The surface this binder covers is an exposed helix on a bacterial polymerase nucleotidyl transferase domain-containing protein, together with nearby loops and a strand. It mixes hydrophobic side chains with charged ones. The binder is a 94-residue minibinder that meets it with its second and third helices.

Target sequence: MAQIDPSVIKKASTALRVVSRLASVDGAYLFGSQVEGMSDPWSDIDLAVFVEDFEKWNLRDWVRASVEVQKEAGDDVEVHFFPATALRERDPAGFAAWILTHGVDMRVVANCALSS

Starting binder: NRKAKLKARVERLFRQFLRRVASRAEDKEVRRKALKIARDALALLKARFAKLIEKAEDEDDEEKILEKILPELEDIEEVLFDFIDYKEEEKKKQ

Folding the sequences together gives this model.
């Protein structure tokens, strides 16, 4: 299995820290081409972030989080937000469940402190 | 036909919003980044109101939908303009 590029982990960790300052994050997973070993080094970084009370976010909250990630982590990190309940109530046909099965847990690779 | 007219009004508001965002940015790269966020935000907004638009039966329903959409556009416009201004100032310092 190909190792994930340390620069990818650094950028994803930065994005996670940004989101963690704005919201309570219960989990974060890398997925997509960077994880599947089918990427080139120019591919976007896909980060799934599972947020408590995400269903209560208004559009301003979403836009704010998105712009803050771009300010600090860069525009090659694409953050995908999911409700934290998707960690606990996994729909096996859902995209979030696929990420949880095939993605890489940020706690394992980045040793990141998640919110709380 | 009335539903189609409401959809067209909402789409016109979205296009006008995108033009304002694009006009705010002088730098091509800043503009591209801001427009991507703006388009993604509009997709979320459109999804949120899709059912209400389909159920709209009269002019009162249409006005209620527009009264909810316009403040959302104004809120995200404010955040995006601040982002654009920040990124353009950042480039001037480099």
């Amino acid at each position: 299995m190909a190792q994930i590029d340390p620069s990818v982990i650094k950028k994803a960790s930065t994005a996670l820290r940004v989101v963690s300052r704005l919201a309570s994050v219960d989990g974060a997973y890398l997925f997509g081409s960077q994880v599947e070993g089918m990427s080139d080094p120019w591919s976007d970084i896909d980060l799934a972030v599972f947020v408590e009370d995400f269903e209560k976010w208004n559009l301003r909250d979403w836009v704010r989080a998105s712009v803050e990630v771009q300010k600090e982590a860069g525009d090659d990190v694409e953050v995908h937000f999911f409700p934290a309940t998707a960690l606990r109530e996994r729909d096996p046909a859902g995209f979030a469940a696929w990420i949880l099965t095939h993605g890489v847990d940020m706690r394992v690779v980045a040793n990141c402190a998640l919110s709380s | 036909n009335r539903k189609a007219k409401l959809k067209a009004r909402v789409e016109r508001l979205f296009r006008q919003f995108l033009r304002r965002v694009a006009s705010r940015a002088e730098d091509k790269e800043v503009r591209r980044k801001a427009l991507k966020i703006a388009r993604d935000a509009l997709a979320l907004l459109k999804a949120r109101f899709a059912k209400l638009i389909e159920k709209a039966e009269d002019e009162d329903d249409e006005e209620k939908i527009l009264e909810k959409i316009l403040p959302e556009l104004e809120d995200i416009e404010e955040v995006l303009f601040d982002f654009i201004d920040y990124k353009e100032e950042e480039k001037k310092k480099q």

All structures and outcomes here come from prediction, not experiment. Swaps are always in the binder, and each mutant is built on and compared with the baseline, the best design so far.

Binder D40 rests against target W62. On a budget that covers only improvements, does D40R qualify?

Result: It qualifies; predicted binding goes up, and this becomes the baseline. R40 keeps the W62 contact, forms a salt bridge with target E78 and hydrogen-bonds to the target's V79 backbone. Binder K36 also pairs with target D44. A long, positive side chain probably suits this acidic edge better than a short, negative one.

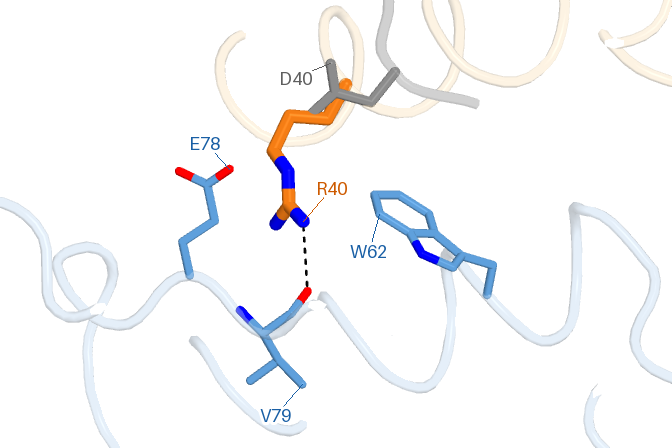
D40R beside target W62, E78 and V79, with the old side chain gray, the new one orange and target residues blue. The close-ups each come from a single predicted structure, whose polar contacts are dashed; the discussion ignores those that don't recur across predictions.

Binder L44 touches target L59 and W62, while binder I76 touches target L59 and V63. Binder E78 pairs with target R60, and binder F83 lies across target V67, Q70 and K71. What happens to affinity with L44M+I76L+E78A+F83E?

Result: Predicted affinity falls sharply, and the binder cannot be placed reliably. Trading an aromatic ring for a charge while removing a salt bridge may be responsible, though no swap is isolated.

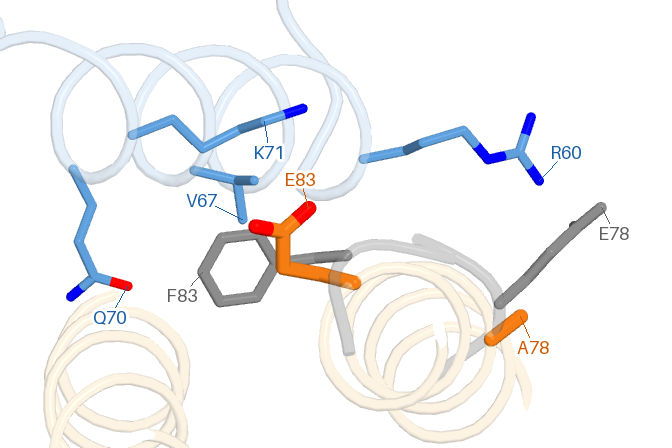
F83E and E78A with target R60, V67, Q70 and K71.

Binder V79 sits among target R60, V63 and R64. Would you regret ordering L44H+E78D+V79D, which also changes the leucine on target L59 and W62 and the partner of target R60?

Result: Probably; predicted binding gets much worse. Binder D79 forms salt bridges with target R60 and R64 but leaves V63. Binder H44 loses target L59, and binder D78 only grazes target R60. The new charge pairs apparently cannot replace hydrophobic packing.

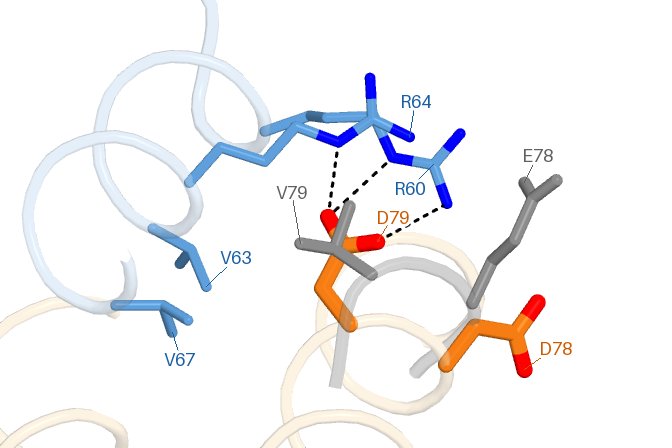
V79D and E78D with target R60, V63, R64 and V67.

Binder Y86 leans on target K71, beside the patch under binder F83. How does L44V+F83H+Y86F, which also shortens the leucine on target L59 and W62, affect the favourability of binding?

Result: It goes down in the prediction. Binder V44 keeps both partners, but binder F86 has no lasting contact. Binder H83 touches target R64 and V67 and hydrogen-bonds to E68 and K71, leaving Q70. Thinner packing may outweigh those bonds.

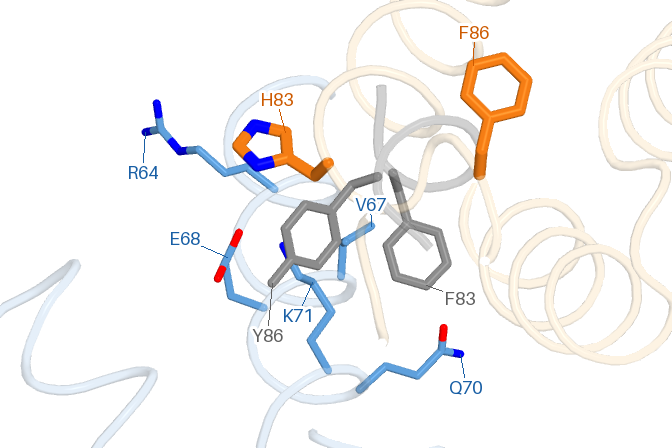
F83H and Y86F with target R64, V67, E68, Q70 and K71.

F83Y adds just a hydroxyl to the ring over target V67, Q70 and K71. Should it be avoided?

Result: On this baseline, yes; predicted binding drops. The tyrosine touches the same residues, so the contacts do not explain the loss.

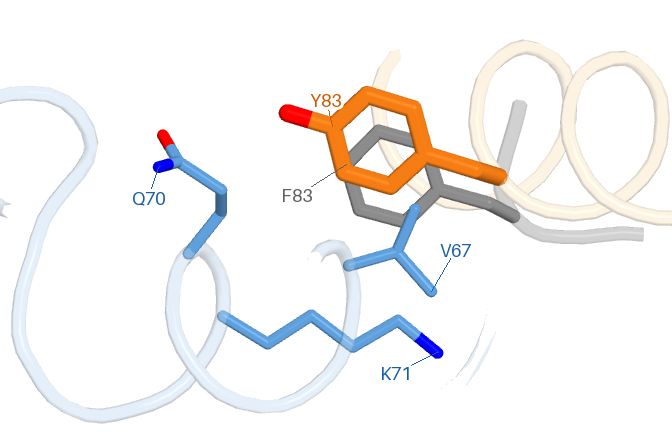
F83Y against target V67, Q70 and K71.

Binder R40 engages target W62, E78 and V79, and binder A41 also touches W62. Binder E78 and F83 still meet target R60 and the V67 patch, respectively. Does R40A+A41P+E78R+F83M earn a place in the budget?

Result: It doesn't; predicted binding drops steeply, with no dependable binding arrangement. Proline may disrupt the helix, alanine cannot make arginine's bonds, and binder R78 could repel target R60.

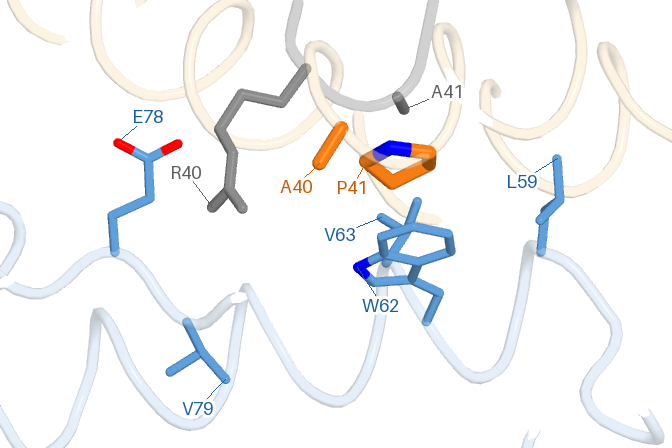
A41P and R40A with target L59, W62, V63, E78 and V79.

Binder K36 bonds to target D44 and the target's D75 backbone, while binder I37 sits against target S66, V67 and Q70. Where does affinity go with K36N+I37W+R40K+F83L, which also alters the arginine at target E78 and the ring on target V67?

Result: Modelled affinity falls a long way, and the pose becomes uncertain. Tryptophan may crowd the target helix while asparagine gives up a salt bridge, but the effects cannot be separated.

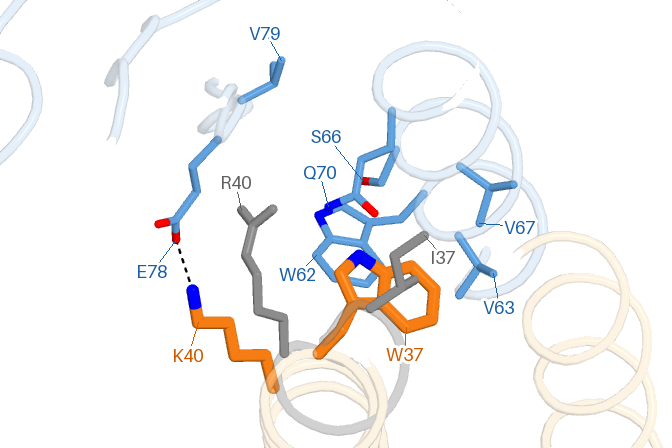
I37W and R40K with target W62, V63, S66, V67, Q70, E78 and V79.

Binder R32 and K36 pair with target D75 and D44, respectively. Binder R48 brushes target L59, and binder D75 makes a backbone hydrogen bond to target R60. Is R32H+K36Y+R48F+D75Y an order you would regret?

Result: Probably; predicted binding worsens, and the binder shifts. Its H32 reaches target W42, its Y36 target E78, V79 and H80, and its Y75 target R60, V63 and R64; F48 finds no steady partner. Binder R40 loses target E78 and V79, suggesting that the new contacts displace more useful ones.

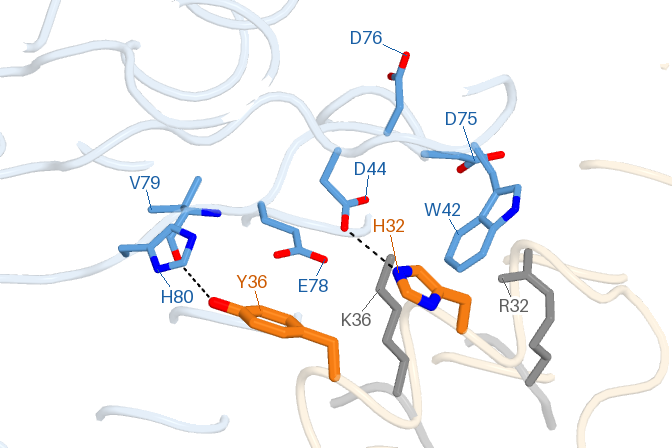
K36Y and R32H with target W42, D44, D75, D76, E78, V79 and H80.

R32W+R48L+Y86L replaces the binder's salt bridge to target D75, its light touch on target L59 and its ring on target K71. How does the favourability of binding respond?

Result: It is predicted to go far down. Binder L86 still touches target K71, but binder W32 and L48 hold nothing consistently. Losing positive charge near the target's acidic loop may contribute.

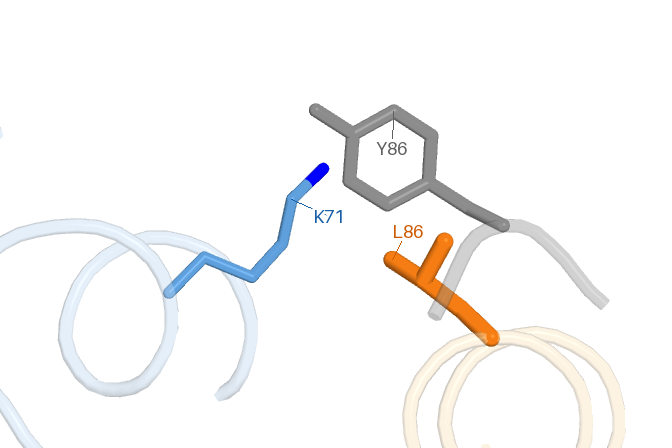
Y86L beside target K71.

Binder L80 rests on target V63. Is L80A a swap to avoid?

Result: Yes; predicted binding drops greatly, and no convincing pose remains. Alanine probably leaves a gap over V63, and might also weaken the binder's own core.

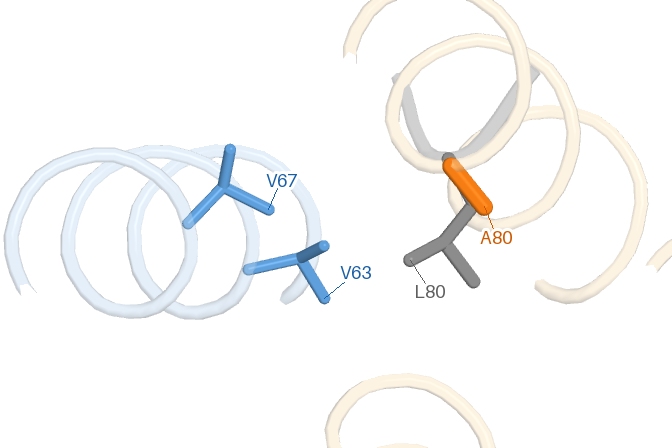
L80A with target V63 and V67.

Binder K33 contacts target Q70 and D75, and binder L45 contacts target L59. Binder V79 covers target R60, V63 and R64, and binder F83 covers target V67, Q70 and K71. Does K33R+L45G+V79I+F83Y merit the budget?

Result: It does; predicted binding goes up, and all four swaps enter the baseline. Binder R33 bonds to target D44 and the target's D75 backbone, while binder I79 extends to target V67. Binder G45 hardly touches target L59, but binder R48 and E72 now bond to the target backbone at W57 and L59, perhaps through a closer fit. Binder E78 loses its salt bridge to target R60. Y83 keeps the ring's contacts; since it hurt alone, the other swaps may offset or accommodate it.

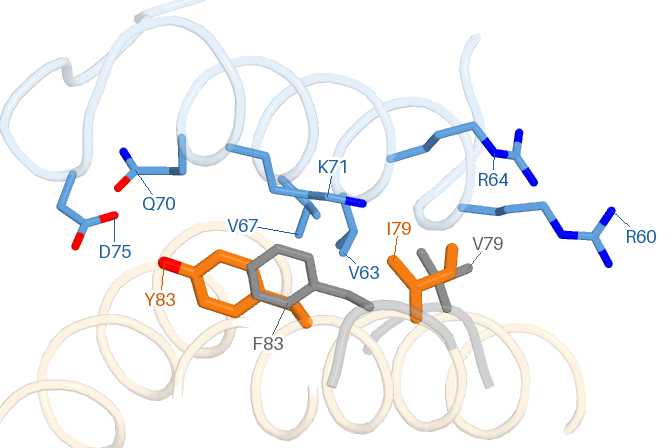
V79I and F83Y with target R60, V63, R64, V67, Q70, K71 and D75.

Binder L80 touches target V63, binder Y83 spans the target's V67 patch, and binder K87 pairs with target D75. What does L80Y+Y83F+K87T do to affinity?

Result: Predicted affinity falls heavily. Binder Y80 and F83 keep their partners, but T87 lets go, and binder R33 and K36 lose salt bridges to target D44 and E78. Tyrosine at 80 may be too bulky, although it is not tested alone.

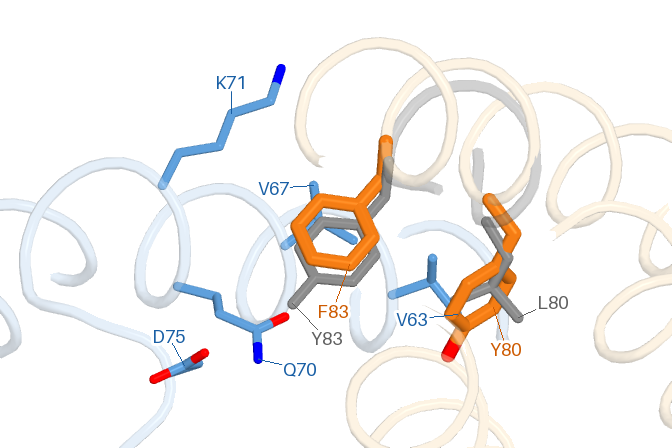
Y83F and L80Y with target V63, V67, Q70, K71 and D75.

Binder G45 only skims target L59. Would ordering G45I bring regret?

Result: Probably; modelled binding gets much worse. Isoleucine does pack against L59, but binder R48 and E72 lose their bonds to the target backbone. Those were also missing with leucine here, so a large side chain probably holds the proteins apart.

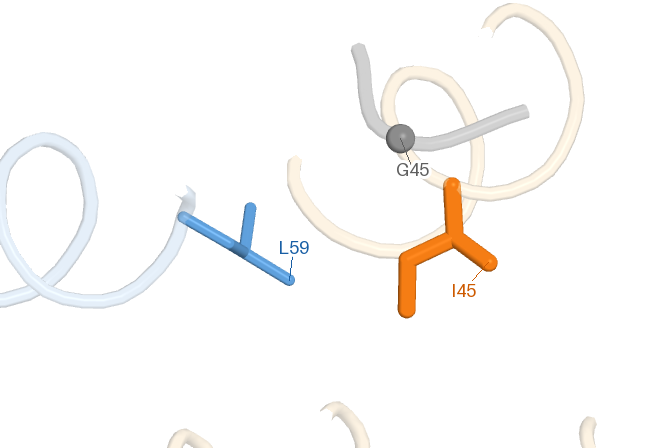
G45I beside target L59.

Binder R40 holds target W62, E78 and V79, binder L44 covers target L59 and W62, and binder E72 bonds to the target's L59 backbone. How favourable is binding after R40A+L44E+E72S?

Result: Less favourable, by prediction. Binder A40 retains only target W62, binder E44 retains only target L59, and binder S72 scarcely reaches L59. Lost polar bonds and a charge on a hydrophobic patch are both plausible costs.

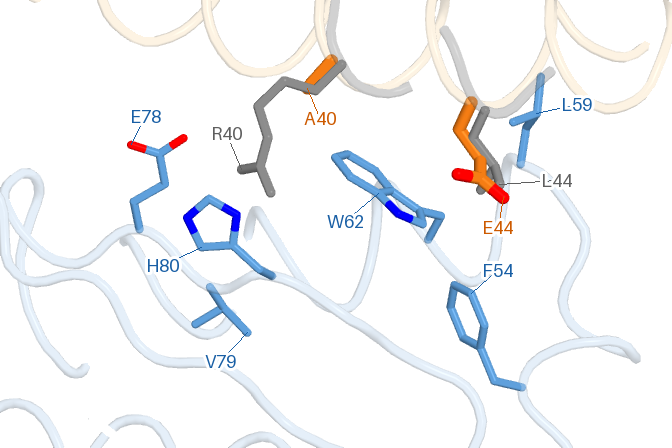
R40A and L44E with target F54, L59, W62, E78, V79 and H80.

L44A+E72A+Y86L changes the same leucine and glutamate around target L59, plus the ring on target K71. Should you steer clear?

Result: Yes; predicted binding drops sharply. Binder A72 and L86 still touch their partners, but the hydrogen bond to target L59 is gone, and binder A44 only brushes target W62. Uncovering that hydrophobic patch is a likely contributor.

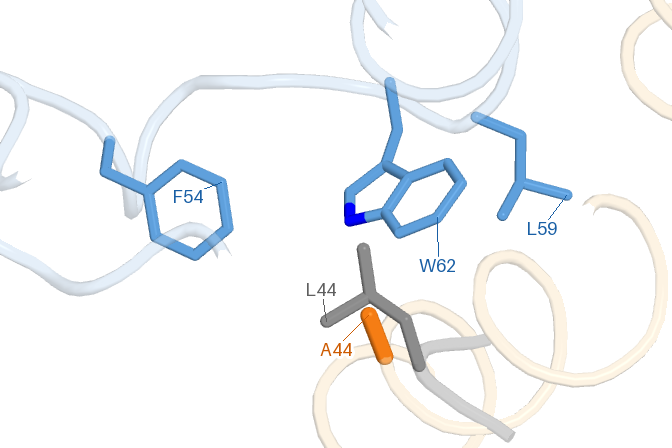
L44A with target F54, L59 and W62.

Binder R33 engages target D44 and D75, binder I76 touches target L59 and V63, and binder Y83 covers target V67, Q70 and K71. Does R33Y+I76K+Y83Q make the budget?

Result: It doesn't; predicted binding goes far down, without a trustworthy pose. Burying lysine among hydrophobic residues could be costly, as could losing the arginine and the ring at 83.

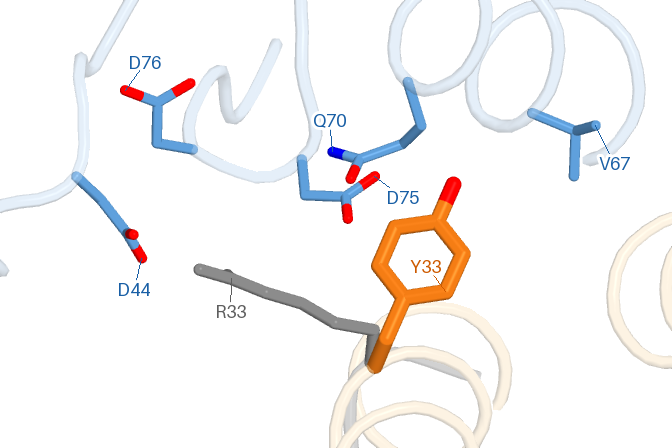
R33Y, laid onto the earlier design's pose, with target D44, V67, Q70, D75 and D76.

Binder Y86 lies against target K71. What becomes of affinity with Y86F alone?

Result: Predicted affinity holds about steady, and the baseline keeps tyrosine. Phenylalanine still packs against K71, suggesting that the hydroxyl adds little.

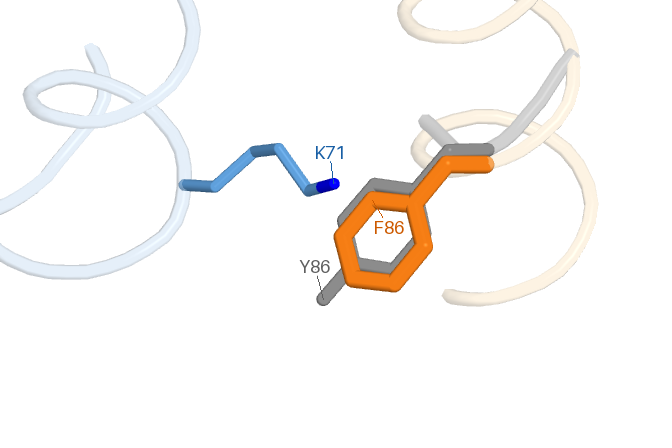
Y86F against target K71.

Binder L42 and D61 have no persistent target contact, while binder K87 pairs with target D75. Is L42A+D61E+K87L a purchase to regret?

Result: No; predicted binding improves, and these swaps are kept. None of the new side chains steadily touches the target. Binder F14 now reaches target L59 and binder R32 pairs with target D75, while binder R33 and K36 lose salt bridges and binder E29 nears the like-charged target D75. The contacts offer no clear explanation.

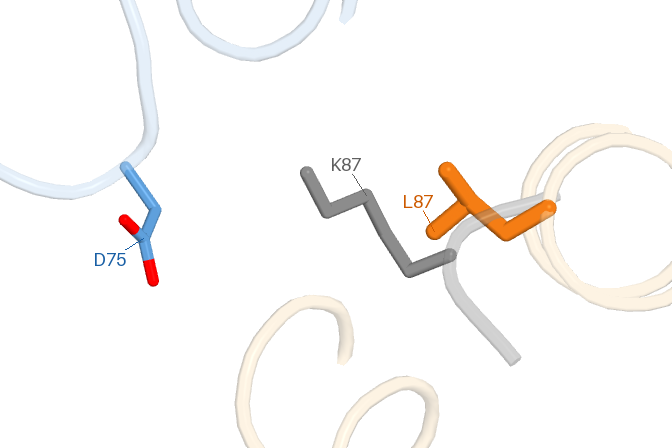
K87L near target D75.

This mutant is the best overall, predicted to bind far better than the start and with a confidently modelled interface. It carries K33R+D40R+L42A+L45G+D61E+V79I+F83Y+K87L.

Final binder: NRKAKLKARVERLFRQFLRRVASRAEDKEVRRRALKIARRAAALGKARFAKLIEKAEDEDEEEKILEKILPELEDIEEILFDYIDYLEEEKKKQ

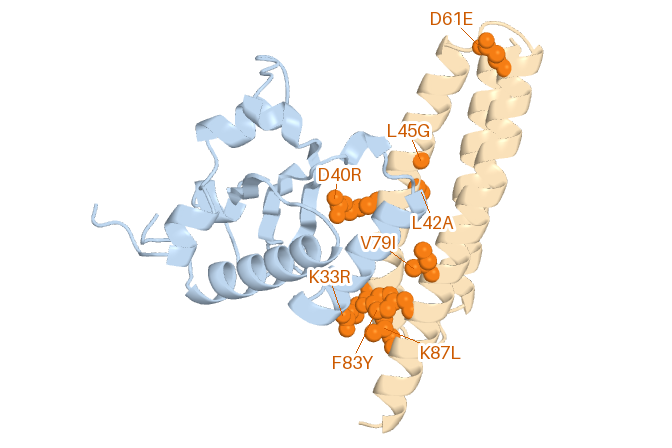
The final complex, with the target pale blue, the binder pale orange and side chains that differ from the start as orange spheres.

The predictions favor hydrophobic cover for target L59, W62, V63 and V67, supplied by binder I37, A41, L44, I76, I79 and L80, with the clearest evidence for leucine at 80. They favor an aromatic ring at binder 83 across target V67, Q70 and K71, though tyrosine is not shown to beat phenylalanine. Either ring serves at binder 86.

Along the target's acidic edge of D44, D75 and E78, they favor long, positive side chains at binder 32, 33, 36 and especially 40, where arginine helps on its own. Near target L59, they favor glycine over isoleucine at binder 45, apparently leaving room for binder E72 to reach the target backbone. The changes to avoid are shrinking the hydrophobic core of the interface, putting charges into it, and adding bulk that displaces existing bonds.